The target is a glyoxalase from Actinomycetes.

Target sequence: MRLHHIQISMPCGQEAEARRFYAEALGLQEVEKPPSLSGRGGCWFRAYDGDVITAEIHLGVEDPFAAAKKAHPGLVCGTTEELVSVAWRIERNGYDVSWVERDTFEGYARFHARDGFGNRVEVMTPRTETAEELSR

Starting binder sequence: SKKKHKRKVKKSIRKAKRLIRALKEAGVTNDSEGGITLEFLDDWEEYLDKFDELADAGDIDEDADYVLNLMLVILERNLRKVEAQ

Co-folded model of the target and the binder:
Amino acid sequence: MRLHHIQISMPCGQEAEARRFYAEALGLQEVEKPPSLSGRGGCWFRAYDGDVITAEIHLGVEDPFAAAKKAHPGLVCGTTEELVSVAWRIERNGYDVSWVERDTFEGYARFHARDGFGNRVEVMTPRTETAEELSR
Amino acid sequence: SKKKHKRKVKKSIRKAKRLIRALKEAGVTNDSEGGITLEFLDDWEEYLDKFDELADAGDIDEDADYVLNLMLVILERNLRKVEAQ
């Protein structure tokens, strides 16, 4: 069994803001929704490794909107270089990035960010031997 | 002390910038193998400028210290890799 996608909530009519965070800042690729769902609002995003889909996030409209307090996606990136670069791109695009929990998940380095709606996103990478001492 | 911490942070920023220059001079491109690219190095120079501003303002926190040290480890590792080839 593999995770196919995660659905998270967004406010009605805020697709441009979702794209600014999930595509421009986070670096996911937007994909077209199936025609049967095109009238519902929202937008879908994928991560790839080559031609392989590795993650999929569906932003769905919820009215009234409230960001989840704890529920969030966790994404794995391939290298520590990418982790730092993604964190800076998110921050440079005006979103909050937190490293407070960088060391609290054994075997990983990680940060958390919030999208424009207050939804949390976690990004992590396995620690390598060359970065190991900074995590302790 | 705040002055001692600022001095350490400034020294680390200068070292990171020197490592970035060395990697660029070694011929890192956007197609380089091993994870670090010219685009990452350009982004990281911008990030280091942000750290420099924060250090001048006395606003370097534990998160910034962590990220700066992580960048140094990554840059040193990548330079050693390039020099070994």

Every structure here is computed rather than measured, as is every verdict on whether a mutation strengthens, weakens or preserves binding.

The first trial is V67K, in the binder's third helix, where the valine rests against the target's W99. Is this variant a predicted improvement over the parent sequence, the best design so far?

Result: No, it's a large step backward, and the model cannot place the binder with confidence. A charged lysine is probably a poor substitute for a small nonpolar group against a tryptophan ring.

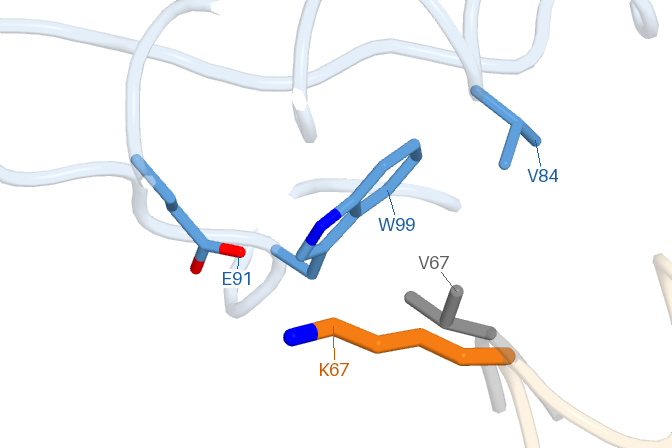
V67K beside target residues V84, E91 and W99, with the old side chain in gray, the new one in orange and the target's residues in blue. The close-ups each come from a single predicted structure, whose polar contacts are dashed; the text goes by what most predictions agree on, which may be fewer bonds.

In the same helix, the binder's D63 touches the target's W99, hydrogen-bonds to its backbone and forms a salt bridge with R102. Can you tell me whether D63L improves predicted affinity?

Result: No, predicted affinity drops sharply, and no reliable bound arrangement emerges. Leucine is similar in size to aspartate, but its side chain can make neither polar interaction, which likely explains the loss.

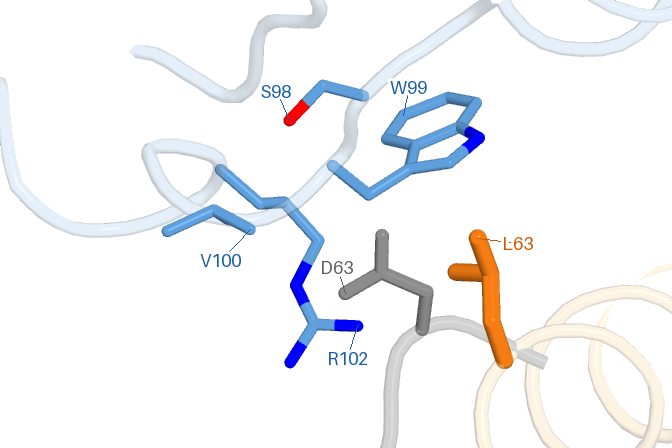
D63L with target residues S98, W99, V100 and R102.

Next door, the binder's E62 only grazes the target's R102. If E62A were the only difference from the parent sequence, would predicted binding remain the same?

Result: No, it would increase, and E62A is carried forward. Alanine also just brushes R102, but contacts shift elsewhere. The binder's K50 gains a salt bridge to the target's E91, and its L70 reaches E129. Binder V73 trades the target's T130 and L134 for E133, while binder R77 loses a hydrogen bond to T130. Alanine may help by stabilizing the helix, though the local contacts do not explain the gain.

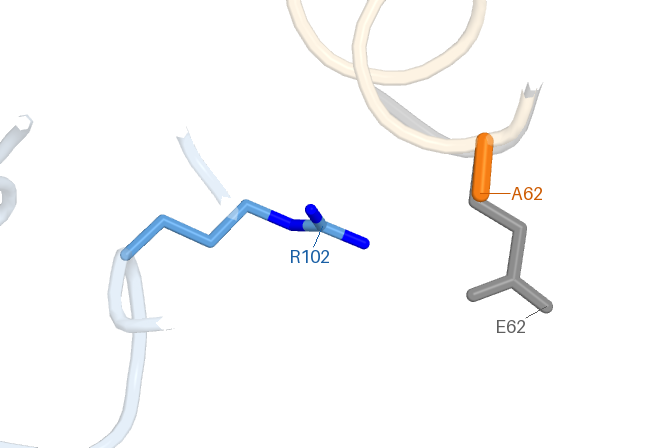
E62A with target residue R102.

Return to the binder's D63, which holds the target's W99 backbone and R102. Does the D63F variant show enhanced predicted affinity over the parent sequence?

Result: No, it is greatly diminished, and the binder's placement becomes uncertain. An aromatic ring might seem a good neighbor for tryptophan and arginine, but like leucine it lacks the carboxylate this site appears to need.

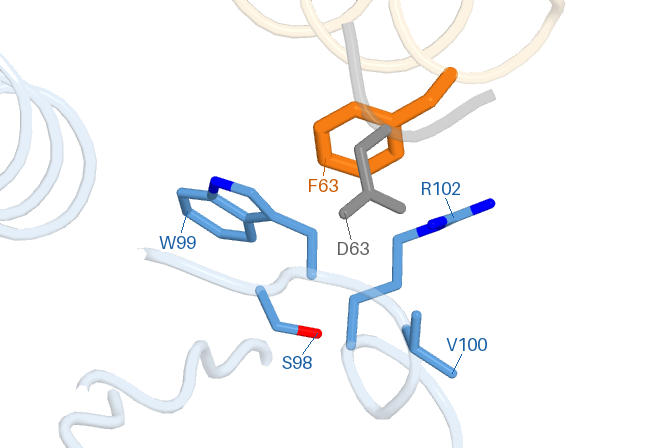
D63F, laid onto the earlier design's pose, with target residues S98, W99, V100 and R102.

In the second helix, the binder's E46 lies against the target's W88 and forms a salt bridge with R92. Should we expect the E46D variant to bind worse than the parent sequence?

Result: No, about the same is predicted, so E46 stays. The shorter aspartate still touches W88 but loses the bridge, while the binder's M71 picks up the target's V84. This particular bridge seems dispensable.

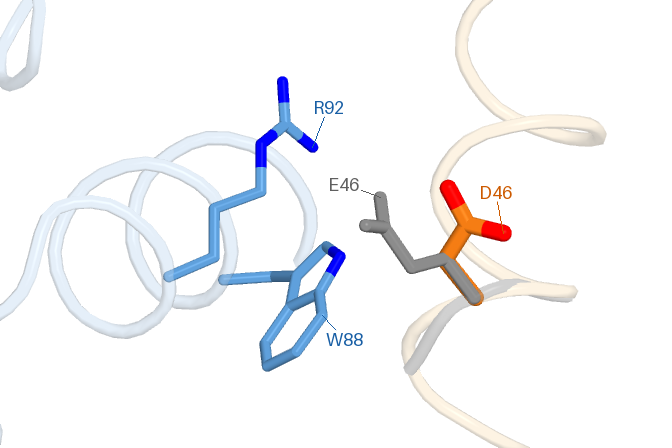
E46D with target residues W88 and R92.

The binder's L70, in the third helix, nestles among the target's T80, V84, E129 and L134. Is L70F a predicted improvement over the parent sequence?

Result: No, it's a step backward. Phenylalanine keeps those neighbors and adds the target's W99, R102 and A109. Other contacts form too, but the binder's D63 loses its bridge to R102, and its R77 loses polar links to T128 and E133. The larger ring probably forces the surrounding interface to adjust, so touching more residues need not mean fitting better.

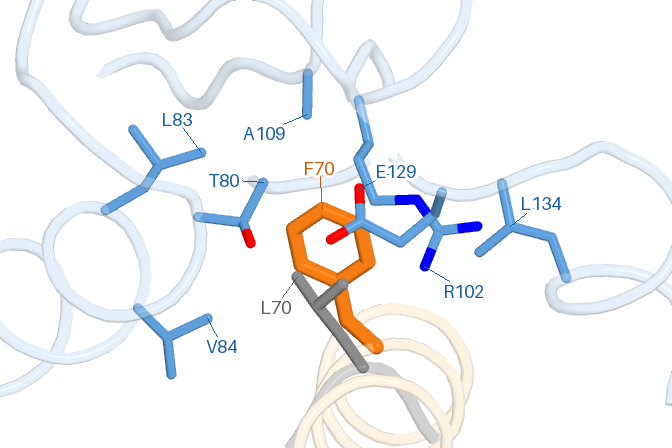
L70F with target residues T80, L83, V84, R102, A109, E129 and L134.

Farther along that helix, the binder's R77 hydrogen-bonds to the target's T128, lies along E129 and pairs with the charge of E133. Would you say R77T improves predicted affinity?

Result: No, predicted affinity drops. Threonine makes only glancing contact with the target's T130 and E133, and the binder's L70 loses touch with E129. Arginine's reach and positive charge seem to suit this acidic stretch, and threonine offers neither.

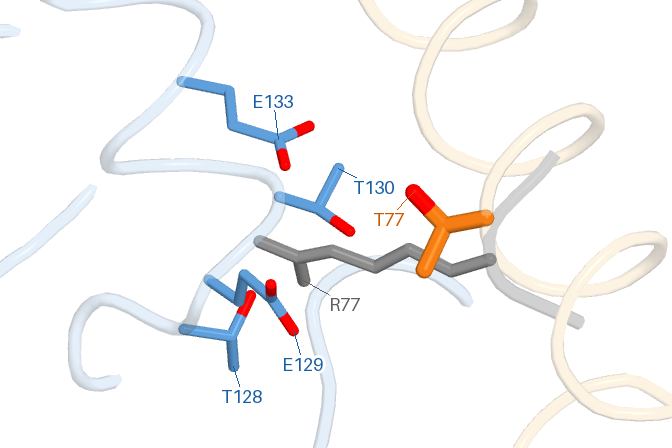
R77T with target residues T128, E129, T130 and E133.

In the first helix, the binder's K8 has only a marginal contact with the target's R136. With K8Y as the sole difference from the parent sequence, would predicted binding remain the same?

Result: Yes, it would remain about the same, and K8 is retained. Tyrosine is just as loosely associated with R136, so the position is probably too peripheral for this swap to matter.

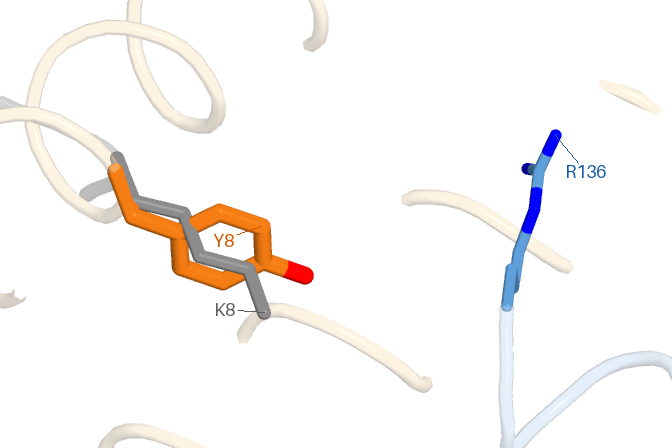
K8Y with target residue R136.

The binder's K50, in the second helix, leans on the target's W88 and forms a salt bridge with E91. Does K50R show enhanced predicted affinity?

Result: No, it is comparable, and the lysine stays. Arginine keeps the W88 contact but loses the bridge. Either long side chain can apparently cover the ring, and the pairing with E91 seems to add little.

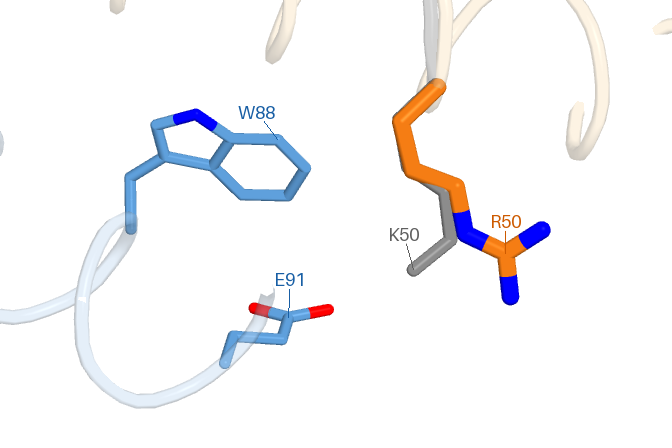
K50R with target residues W88 and E91.

Late in the third helix, the binder's R80 makes no consistent contact with the target. As we decide which designs to keep, should we expect R80S to bind worse than the parent sequence?

Result: No, it is predicted to bind about as well, and the parent sequence stands. Serine makes no lasting contact either, so there is presumably little to gain or lose.

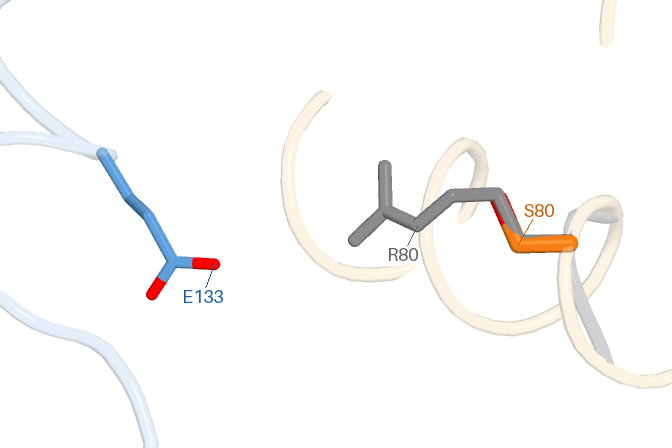
R80S with target residue E133.

Consider again the binder's V67, resting against the target's W99. Is V67D a predicted improvement over the parent sequence?

Result: No, it's a large step backward, with no dependable model of the complex. Both charges have now fared badly here. The likely problem is that a charged group must give up its water to sit against W99, a cost valine does not pay.

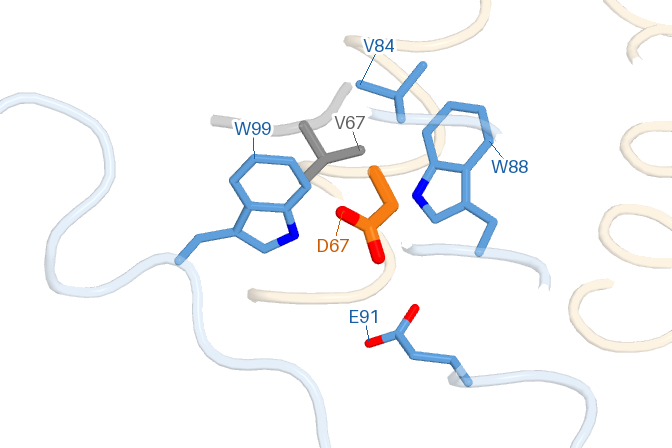
V67D with target residues V84, W88, E91 and W99.

In the second helix, the binder's D43 has a backbone hydrogen bond with the target's W88 and a salt bridge with R92. Can you tell me whether D43N improves predicted affinity?

Result: No, predicted affinity drops. Asparagine preserves the hydrogen bond and roughly the shape, but the bridge disappears. That points to the negative charge as the useful feature, and suggests this link to R92 matters more than the one from the binder's E46.

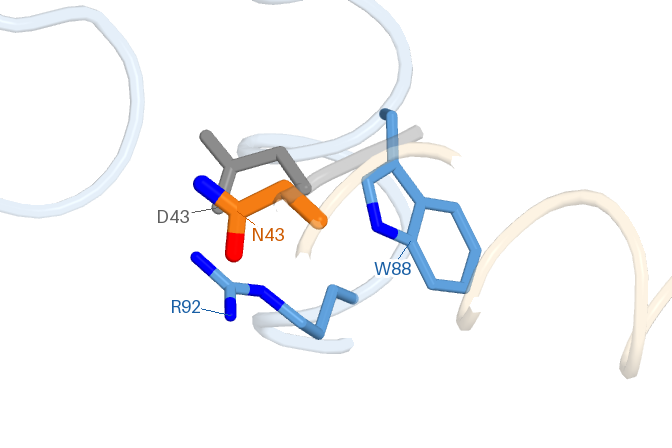
D43N with target residues W88 and R92.

Stay with the binder's D43 and its links to the target's W88 and R92. If D43F were the only change, would predicted binding remain the same?

Result: No, it would decrease greatly. Phenylalanine spreads over the target's S85, W88, R89 and R92, but both polar links vanish, and the binder's F40 loses contact with the target's E82. Losing the charge while adding bulk plausibly costs more than losing the charge alone.

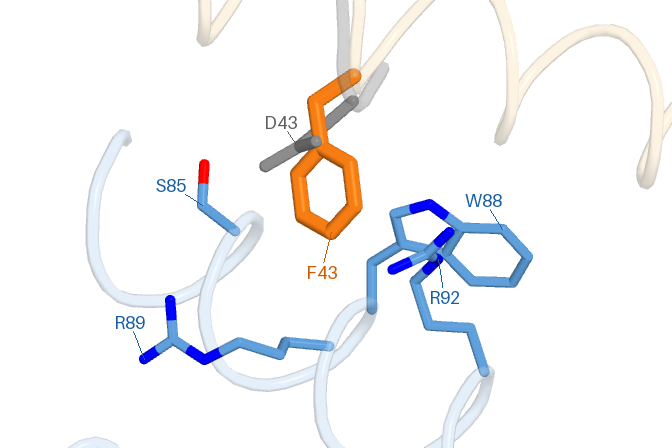
D43F with target residues S85, W88, R89 and R92.

The binder's N69, in the third helix, lightly brushes the target's L134 and R136. Does N69Q show enhanced predicted affinity over the parent sequence?

Result: No, it is diminished. Glutamine retains only a faint contact with L134. Nearby, the binder's V73 and R77 shift toward the target's T130, and contacts with E129, E133 and the T128 backbone are lost. The longer side chain may unsettle the target's tail, though its own sparse contacts do not establish a cause.

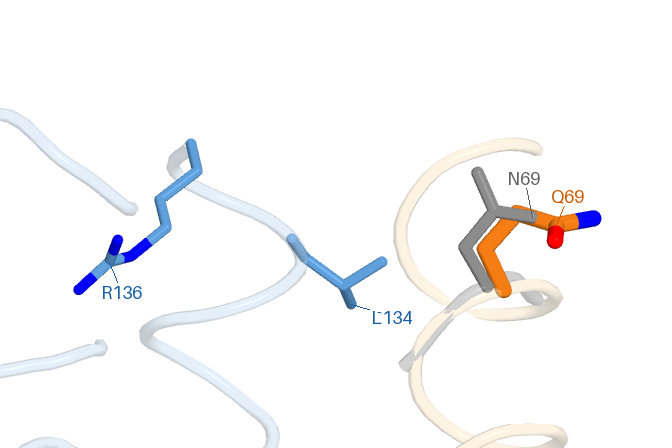
N69Q with target residues L134 and R136.

Back to the binder's L70, surrounded by the target's T80, V84, E129 and L134. Should the L70N variant be expected to bind worse than the parent sequence?

Result: Yes, far worse is predicted, and the model finds no convincing way to seat the binder. Asparagine probably puts a polar amide where nonpolar packing is needed. Together with the phenylalanine trial, this suggests that both hydrophobicity and size matter here.

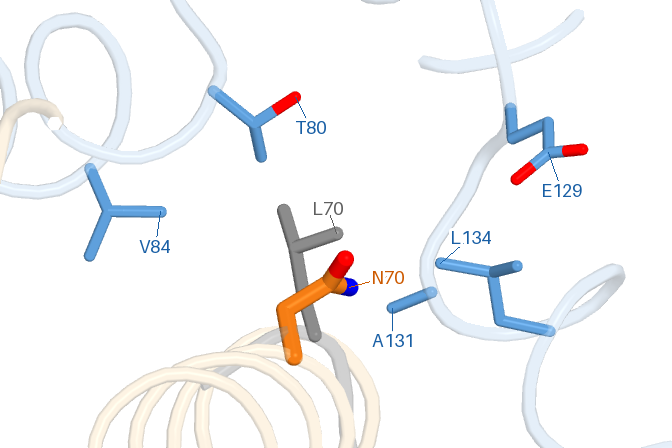
L70N with target residues T80, V84, E129, A131 and L134.

The binder's E76, also in the third helix, forms a salt bridge with the target's R136. Is E76W a predicted improvement?

Result: No, it's a step backward. Tryptophan lies against R136 but cannot pair with its charge. Elsewhere, the binder's M71 and V73 gain nonpolar contacts, and its K50 loses the bridge to the target's E91. An acid seems a better partner for R136 than this large ring.

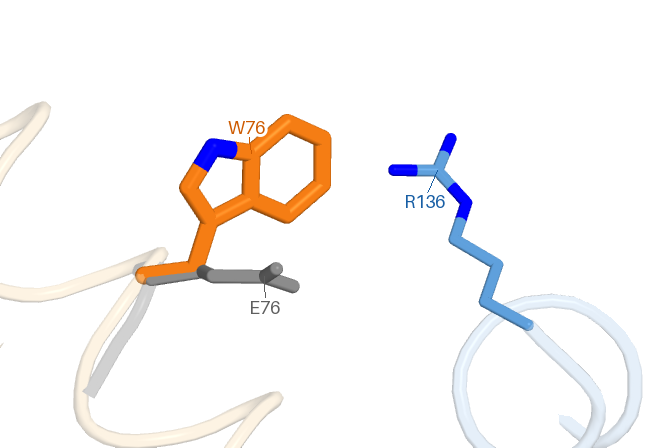
E76W with target residues R136.

In the second helix, the binder's W44 sits against the target's E81 and V84 and hydrogen-bonds to S85. Would you say W44Y improves predicted affinity?

Result: Yes, predicted affinity improves, and W44Y joins E62A in the parent sequence. Tyrosine contacts all three residues and hydrogen-bonds to the backbone of E81. The binder's D43 now touches the target's S85 and W88, exchanging its backbone hydrogen bond with W88 for a bond to S85, while binder K50 loses its bridge to E91. The smaller ring may let the two helices settle together more snugly.

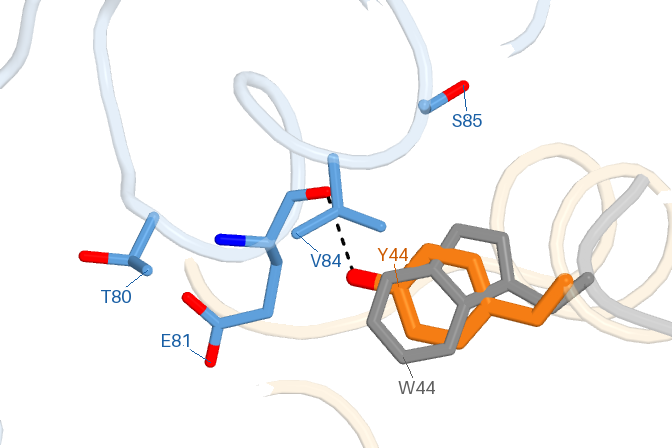
W44Y with target residues T80, E81, V84 and S85.

In this parent sequence, the binder's R80 just skims the target's E133. If R80L were the only difference, would predicted binding remain the same?

Result: Yes, it would remain about the same, so R80 stays. Leucine has no persistent contact with the target. As with serine, the position seems to lie outside the working interface.

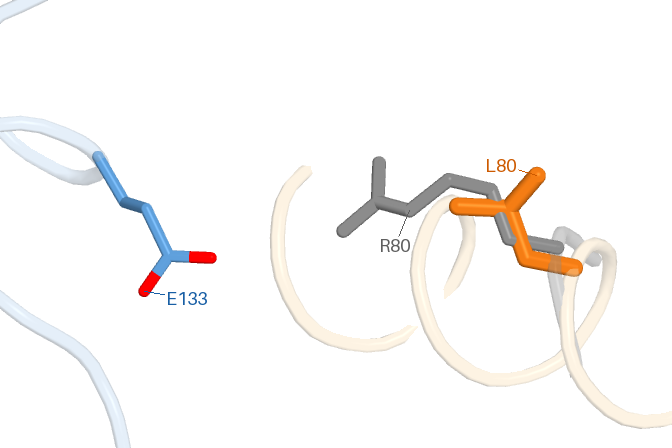
R80L with target residue E133.

The best design overall is W44Y+E62A, which has a confidently modelled interface and is predicted to bind far better than the starting binder.

Final sequence: SKKKHKRKVKKSIRKAKRLIRALKEAGVTNDSEGGITLEFLDDYEEYLDKFDELADAGDIDADADYVLNLMLVILERNLRKVEAQ

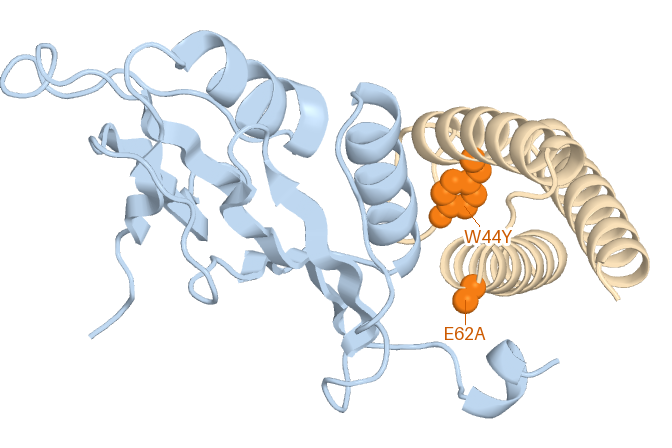
The whole final complex, with the target in pale blue, the binder in pale orange and the side chains that differ from the start as orange spheres.

So what does this target want from a binder? The predictions favor two helices that cover the target's helix from T80 to R92, its loop around W99 and R102, and its tail. At the center, they favor nonpolar side chains of moderate size: binder V67 against the target's W99, and binder L70 among T80, V84 and L134. Avoid charge at 67, and avoid a polar amide or a bulky ring at 70.

Around that center, the predictions favor acids facing the target's arginines: binder D63 for R102 and the W99 backbone, D43 for R92, and E76 for R136. Trading these for hydrophobic bulk is unfavorable even when contacts multiply. The binder's R77 supplies a long, basic side chain near the target's T128, and asparagine is preferred to glutamine at binder position 69.

Finally, the predictions favor tyrosine over tryptophan at binder position 44, against the target's E81, V84 and S85, and alanine over glutamate at 62. Binder positions 46 and 50 tolerate the conservative swaps tried, while the mutations at 8 and 80 make little predicted difference.